# Side-chain replacements in an antibody Fv against a Lactonifactor amidase

The target is an N-acetylmuramoyl-L-alanine amidase family protein from unclassified Lactonifactor, possibly a single domain of it.

Target sequence: MQTGWQRIGGTWYYLNGSGAMQTGWVLDGITWYYLIGSGAMQTGWQKIGRDWYYFNGSGAMAVNTWVGNSYVGADGRWIR

Starting Fv, numbered sequentially along each chain: VH: EVQLQESGAELMKPGASVKISCKATGYSIKKYSIEWIKQRPGHSLEWIGEIAPGLGPSYYNEKVKGKVTFTADASSNTAYMQLSSLTSEDSAVYYCARNDEDGDYWGQGTTLTVSS VL: DIELTQSPATLSVTPGDSVSLSCRASQSISNKLHWYQQKSHESPRLLIKYATTLESGIPSRFSGSGSGTDFTLSINSVETEDFGVYFCQQTYSSLETFGGGTKLDIK

Folding the sequences together gives this model.
């Protein structure tokens, strides 16, 4: 049984302690990640609900920082 | 004062393409998303998707994938929606809107009529 | 897709009546439910955001309640300018959706 982060066909997935594929928001340590309905980890700018978030190349959500000319706050949301 | 001004009504033939514009005044389109909403006569509102011009990406309703393309031009402060391969199902009023924590703003609507 | 079911489809009232409009979501959407009014030949107008918060400039006779799956828009003492169609919208999902609408007509 596999758990944790798994790379399958070049795409990252997250399996919980029971081996179940996760979707949606995942907190690993102090870092947030987002997995769409297929389980695929997202990168880049992503619309989640009404808000936009930035995930770097490893999938980590950017917080309290500039991404190009766009700022994201403490909760990762794009702030104008 | 924030305003969204859409392009005028369109009468189109099936199979053609059309581009609807949404010019923003009173703010920079790079600062907010612009949403697009469809309303056929006597029907509810249908959310088509949105563009975030300052970020670059768009988000589309899956039902319109391949039919609709969003673009924006920051220098003219204008967002665009292109519809391709028009059919009678595309006849509707199309709104651009900005609905966020800082306000609720709608264009006046662009009526598109696709006749056979 | 998160489906929003509004009821009734049409509601006929006399000015001065108080009314409640229902919106039910196919899954929990927390408080991410918003109410719009659309009058004939006009763009929609936001009334209530996040289920209960009155938008600036909207008369206090409008109020919203509910969370999760069941939401209500209430109009205390309907006025003639309130006739039109009311839509609920969810923004819980990245794919936003609207309800089918409730038409508020004069009796």
């Amino acid at each position: 049984m596999q758990t944790g982060w798994q790379r399958i066909g070049g795409t990252w997935y997250y399996l919980n302690g029971s081996g179940a594929m996760q979707t949606g928001w995942v907190l690993d340590g102090i870092t947030w990640y987002y997995l769409i309905g297929s389980g695929a980890m997202q990168t880049g700018w992503q619309k989640i609900g009404r808000d936009w978030y930035y995930f770097n190349g490893s999938g980590a959500m950017a917080v309290n920082t500039w991404v190009g000319n766009s700022y994201v706050g403490a909760d990762g949301r794009w702030i104008r | 004062e924030v305003q969204l001004q859409e392009s005028g009504a369109e009468l189109m033939k099936p199979g053609a393409s059309v581009k609807i514009s949404c010019k923003a005044t009173g703010y920079s389109i790079k600062k907010y998303s612009i949403e697009w909403i469809k309303q056929r006569p006597g029907h509810s509102l249908e959310w088509i998707g949105e563009i975030a011009p300052g970020l670059g990406p768009s988000y589309y309703n899956e039902k319109v994938k391949g039919k609709v393309t969003f673009t924006a031009d920051a220098s003219s402060n204008t967002a665009y929606m292109q519809l391709s391969s028009l059919t009678s199902e595309d006849s509707a009023v199309y709104y651009c809107a900005r609905n966020d924590e800082d306000g609720d703003y709608w264009g006046q609507g662009t009526t598109l009529t696709v006749s056979s | 897709d998160i489906e929003l079911t509004q009821s009734p489809a049409t509601l006929s009232v006399t000015p001065g009546d108080s009314v409640s409009l229902s919106c039910r979501a196919s899954q929990s959407i927390s408080n991410k439910l918003h109410w719009y009014q659309q009058k004939s030949h006009e763009s929609p107008r936001l009334l209530i955001k996040y289920a209960t918060t009155l938008e600036s400039g909207i008369p206090s006779r409008f109020s919203g309640s509910g969370s999760g799956t069941d939401f209500t828009l209430s109009i205390n003492s309907v006025e003639t300018e309130d006739f039109g169609v009311y839509f609920c919208q969810q923004t819980y999902s990245s794919l936003e959706t609207f309800g089918g609408g409730t038409k508020l007509d004069i009796k």

All structures and binding outcomes here are computed predictions, untested by experiment.

## The surface around target K47 and W52

The starting design serves as the current lead, and the first mutant carries VH E50L in CDR-H2. The glutamate lies against target K47 and W52, forming a salt bridge with the lysine and a hydrogen bond with the tryptophan. Given this replacement, the model expects greatly diminished binding. No reliable pose emerges. Leucine can make neither polar interaction, which probably explains the loss.

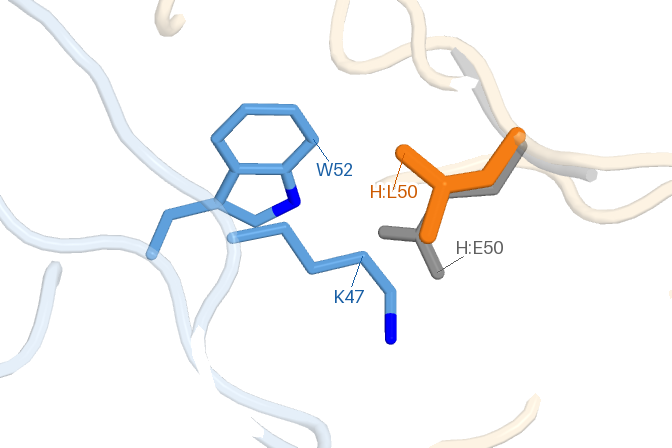
VH E50L overlaid on the lead's pose near target K47 and W52, with the old side chain gray, the new one orange and target residues blue. Throughout, dashed lines are the polar contacts of just the one model drawn; the description keeps to bonds found in a majority of the models.

The next mutant combines VH G54P, Y59W and D102E. VH G54 grazes target S70, VH Y59 rests against target K47 and W52, and VH D102 has no lasting contact. The complex is predicted to bind less tightly than the current lead. The proline meets target W78, the tryptophan keeps the tyrosine's partners, and VL E96 gains a salt bridge to target R50. However, hydrogen bonds from VH S33 to target W52 and from the VL S94 backbone to target K47 disappear. The bulkier residues may shift the fit, though none can be blamed individually.

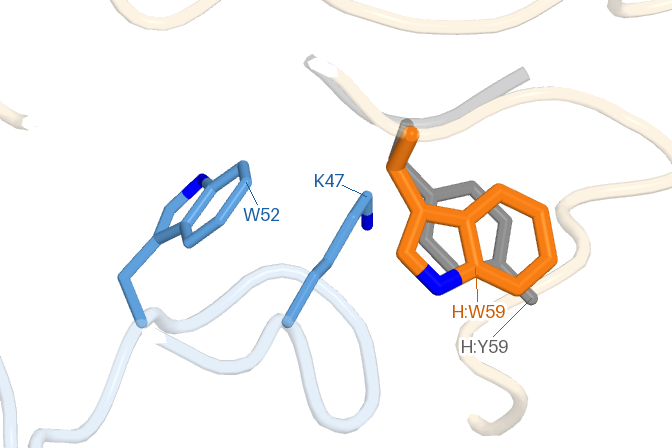
VH Y59W beside target K47 and W52.

VH S58K and D102Y are then paired with VL T91V. VH S58 brushes target W52, VH D102 lacks a steady partner, and VL T91 sits against target R50. When these replacements are applied, predicted contact with the target weakens sharply. The model cannot place the Fv with confidence, so the cause remains unresolved.

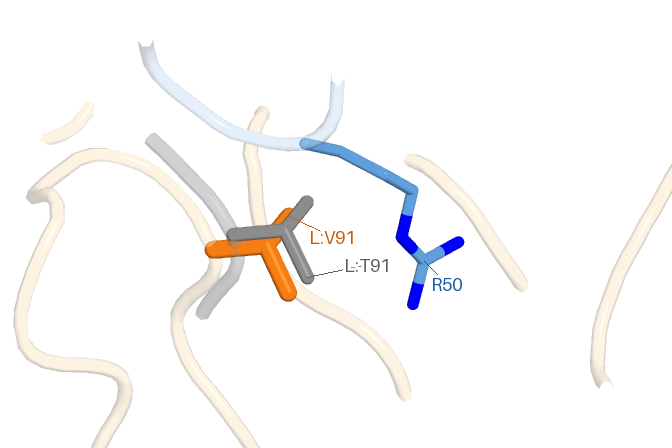
VL T91V overlaid on the lead's pose near target R50.

VH Y59A removes the ring that lies against target K47 and W52. This variant is expected to bind far more weakly than the current lead. Alanine reaches only W52, and VL S94 loses its hold on K47, although new contacts form with target R50 and R80. The tyrosine probably supports the lysine's hydrocarbon stem, positioning it for neighboring interactions.

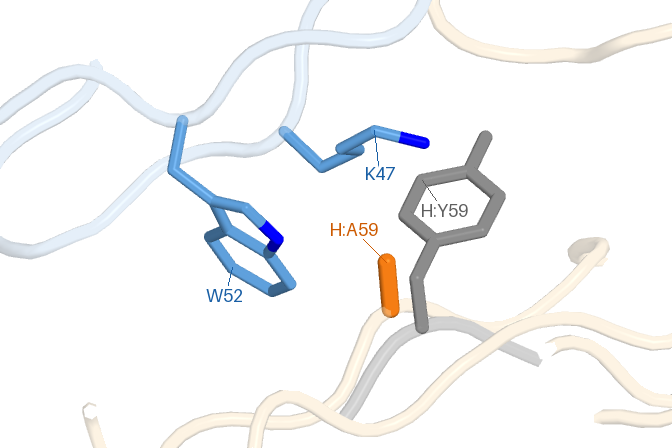
VH Y59A beside target K47 and W52.

## Target R50 and its neighbors

VH N99T changes a CDR-H3 asparagine that only skims target R50. Following this replacement, the modelled complex is about equally stable, and the lead is kept. Threonine hydrogen-bonds to R50 through both backbone and side chain, while VH E35 and VL E96 gain salt bridges to it. These additions may merely repay the cost of taking the arginine out of water.

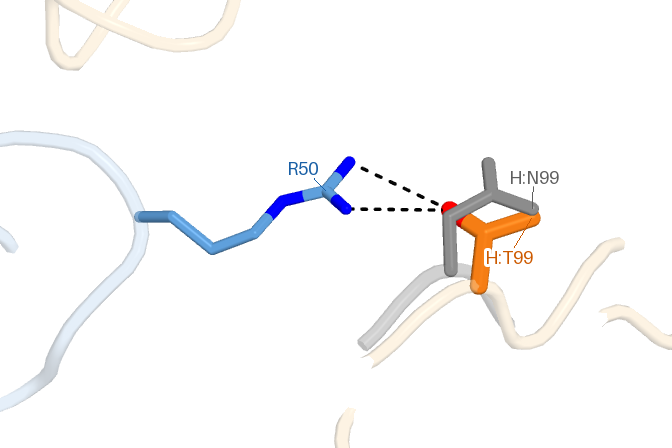
VH N99T beside target R50.

Another mutant joins VH E50Q and D102W with VL Q89Y. VH E50 bonds to target K47 and W52, VH D102 has no regular contact, and VL Q89 grazes target R50. The Fv carrying these replacements is predicted to underperform the current lead by a wide margin. It has no dependable pose. Losing the glutamate's charge is a plausible cause, but either new aromatic ring could also interfere.

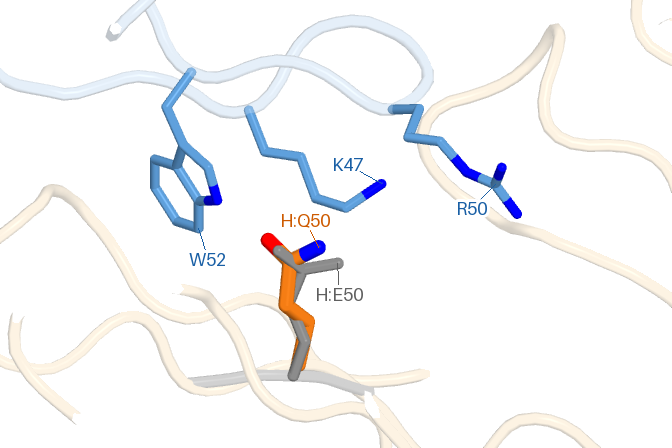
VH E50Q overlaid on the lead's pose near target K47, R50 and W52.

## CDR-H1 and CDR-H2 beside target W52

VH S33T adds a methyl group to a CDR-H1 serine that hydrogen-bonds to target W52. Given this replacement, the model expects improved binding, and the mutant becomes the current lead. Threonine only lightly touches target W52, W78 and R80. The serine's hydrogen bond is gone, as are VH E50's salt bridge to K47 and its packing against W52. The contacts do not explain the gain, though a branched side chain might steady the loop.

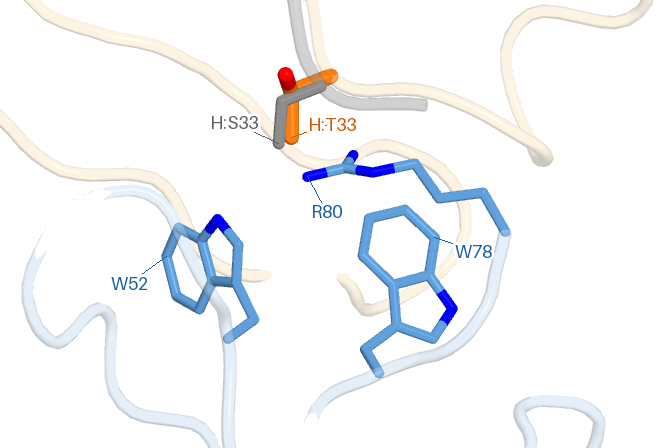
VH S33T among target W52, W78 and R80.

VH S58D places a charge where serine brushes target W52. The resulting complex is predicted to bind less tightly than the current lead. Aspartate makes the same faint contact, and VH E50 regains its salt bridge to target K47. That bridge evidently does not guarantee a better prediction, and the new carboxylate, with no target partner of its own, may be a burden.

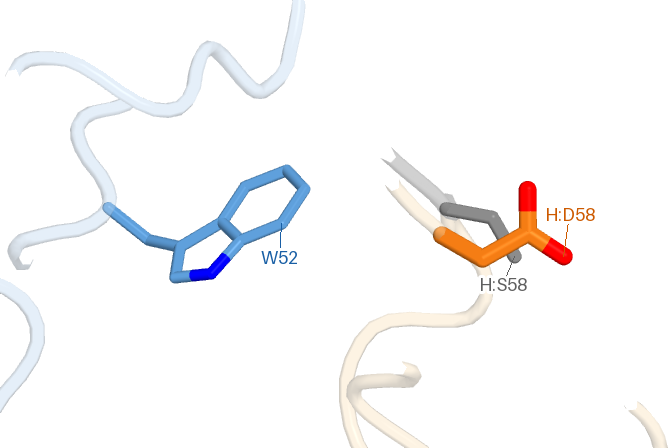
VH S58D beside target W52.

## CDR-H3 and the adjoining loops

VH N99T is now tested in the lead containing VH T33, where the asparagine already hydrogen-bonds to target R50. When it is applied, predicted contact with the target persists at about the same strength, so it is not adopted. Threonine again bonds to R50 through backbone and side chain, and VH E35 gains a salt bridge there. The two polar residues appear to serve equally well.

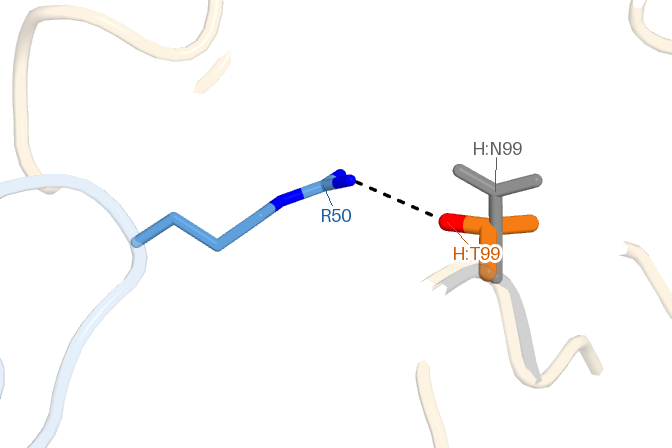
VH N99T beside target R50.

The following mutant combines VH P57S and N99T with VL Y92K. VH P57 lies against target W45 and W52, VH N99 hydrogen-bonds to target R50, and VL Y92 skims target G49. This variant is predicted to bind more strongly than the current lead, and all three replacements are carried forward. Serine retains only W52, threonine bonds to R50 through its backbone, and lysine still just grazes G49. These contacts offer no clear explanation. VH N99T alone made little difference, so the gain may come from the other replacements or from the combination.

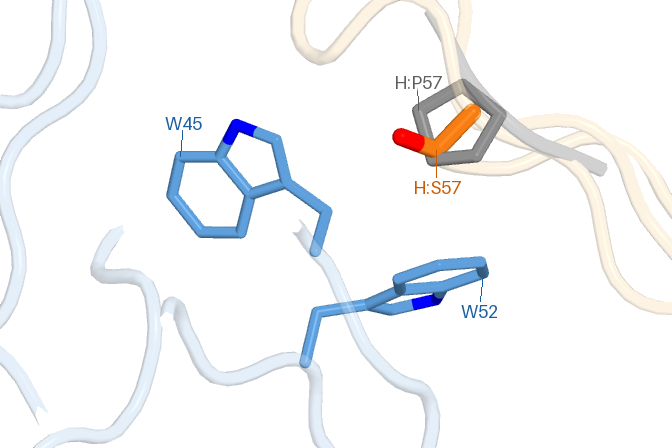
VH P57S beside target W45 and W52.

## The side chains surrounding target K47

VH E50Y and Y59F are next combined with VL K92S. Both VH residues contact target K47 and W52, while VL K92 brushes target G49. Following these replacements, the modelled complex is far less stable. No trustworthy pose is found, and this mutant alone cannot separate their effects.

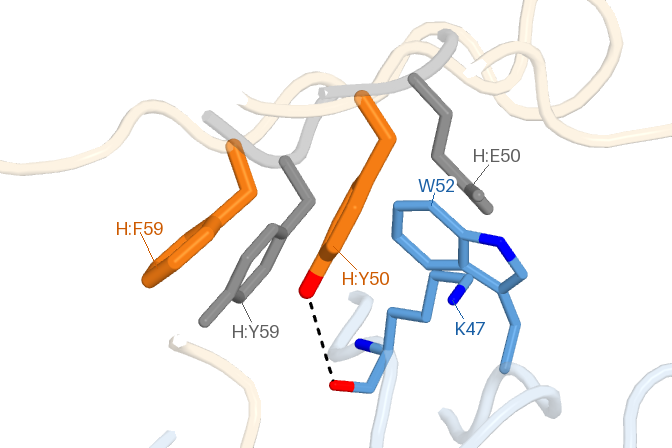
VH E50Y and Y59F beside target K47 and W52.

A further mutant carries VH Y32F and Y59E with VL E96D. VH Y32 rests on target R80, VH Y59 lies against target K47 and W52, and VL E96 forms salt bridges with target K47 and R50. This Fv is predicted to fall far short of the current lead in binding. Phenylalanine merely grazes target W78, the new glutamate still contacts K47 and W52, and aspartate loses the salt bridges. The shorter acid probably cannot reach its partners, although the changes to the tyrosines may also contribute.

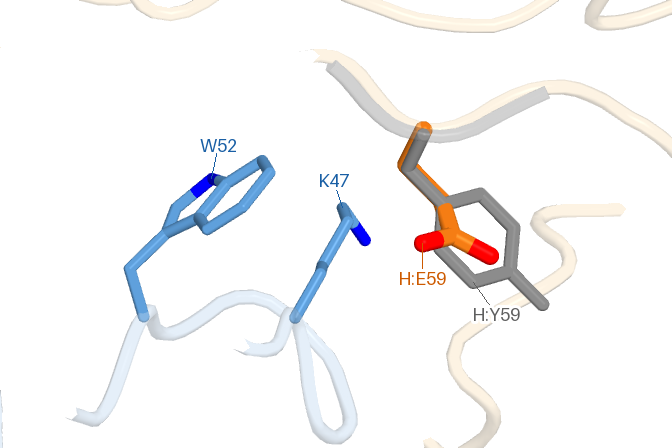
VH Y59E beside target K47 and W52.

VH E50Y is then made alone, replacing the glutamate that lies against target K47 and hydrogen-bonds to W52. Given this replacement, the model expects greatly diminished binding. Again there is no reliable pose, so this change could by itself account for the earlier result with VH Y59F and VL K92S. Since the glutamate has no salt bridge in this lead, its size and hydrogen bonding probably matter as well as its charge.

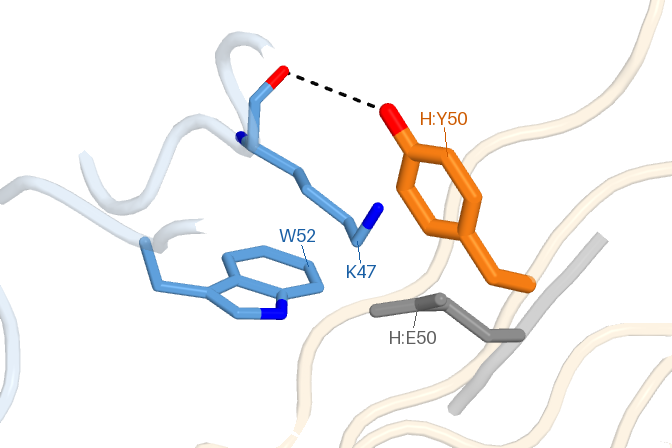
VH E50Y beside target K47 and W52.

## CDR-H1 opposite target W78 and R80

VH Y32W enlarges the ring resting on target R80. The complex is predicted to bind about as tightly as the current lead, which is retained. Tryptophan lies against the same arginine, and its extra surface apparently adds little.

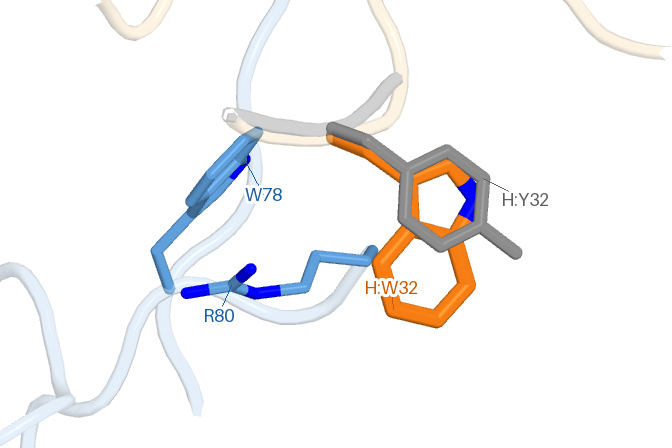
VH Y32W near target W78 and R80.

VH T33Y puts a ring where threonine lightly touches target W52, W78 and R80. When it is applied, predicted contact with the target weakens, and threonine stays. Tyrosine grazes the same residues and target R50 without settling against any. With threonine favored over both serine and tyrosine, the site seems to suit a compact, branched side chain.

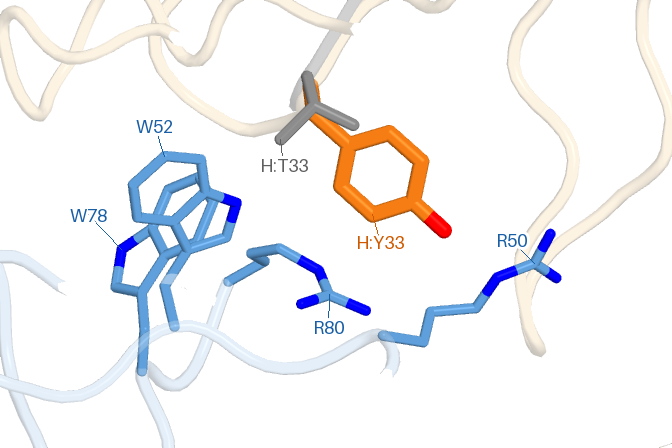
VH T33Y among target R50, W52, W78 and R80.

VH K30N replaces a lysine that only skims target W78. This variant is expected to bind on par with the current lead, and it is not adopted. Asparagine makes equally faint contact, suggesting that the position is peripheral.

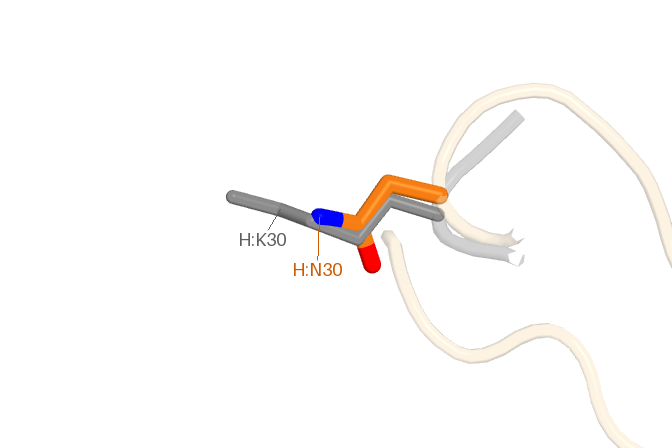
VH K30N, with no target residue near enough to be drawn.

VH Y32D exchanges the ring on target R80 for a short acid. Following this replacement, the modelled complex is more stable, and the mutant becomes the current lead. Aspartate forms a salt bridge with R80. Pairing the arginine's charge probably contributes more here than covering it with tyrosine or tryptophan.

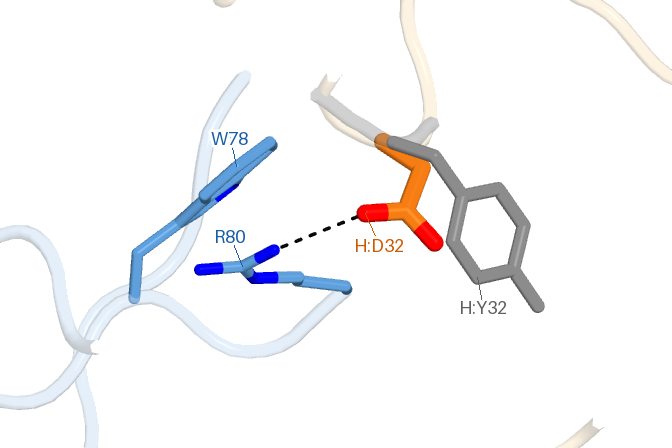
VH Y32D near target W78 and R80.

## What the target favors

This lead is the best design overall, carrying VH Y32D, S33T, P57S and N99T together with VL Y92K. Its interface is modelled with confidence, and its predicted binding is far better than that of the starting Fv.

Final Fv: VH: EVQLQESGAELMKPGASVKISCKATGYSIKKDTIEWIKQRPGHSLEWIGEIAPGLGSSYYNEKVKGKVTFTADASSNTAYMQLSSLTSEDSAVYYCARTDEDGDYWGQGTTLTVSS VL: DIELTQSPATLSVTPGDSVSLSCRASQSISNKLHWYQQKSHESPRLLIKYATTLESGIPSRFSGSGSGTDFTLSINSVETEDFGVYFCQQTKSSLETFGGGTKLDIK

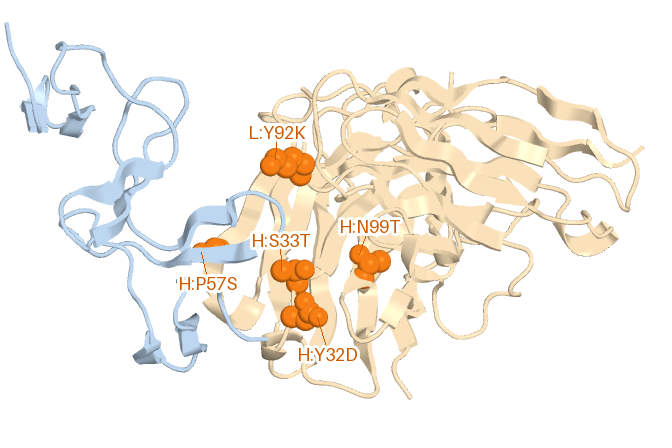
The whole final complex, with the target pale blue, the Fv pale orange and side chains that differ from the start as orange spheres.

The predictions favor an Fv that surrounds target K47 and W52, with glutamate at VH 50 and tyrosine at VH 59. VH W47 and VL S94 also hold the lysine, while VH A52 and L55 supply nonpolar surface for the target's tryptophans. Those four residues are never varied, so their importance is inferred from contacts alone.

The target's basic residues favor well-placed acids: aspartate at VH 32 for R80 and, apparently, the longer glutamate at VL 96 for K47 and R50. Threonine is preferred at VH 33, and either asparagine or threonine suits VH 99. The benefits of VH S57 and VL K92 remain unseparated.

The predictions argue against leucine or tyrosine at VH 50, alanine at VH 59, tyrosine at VH 33 and aspartate at VH 58. They also caution against judging a design by its polar contacts alone, since extra salt bridges here can accompany unchanged or weaker predicted binding.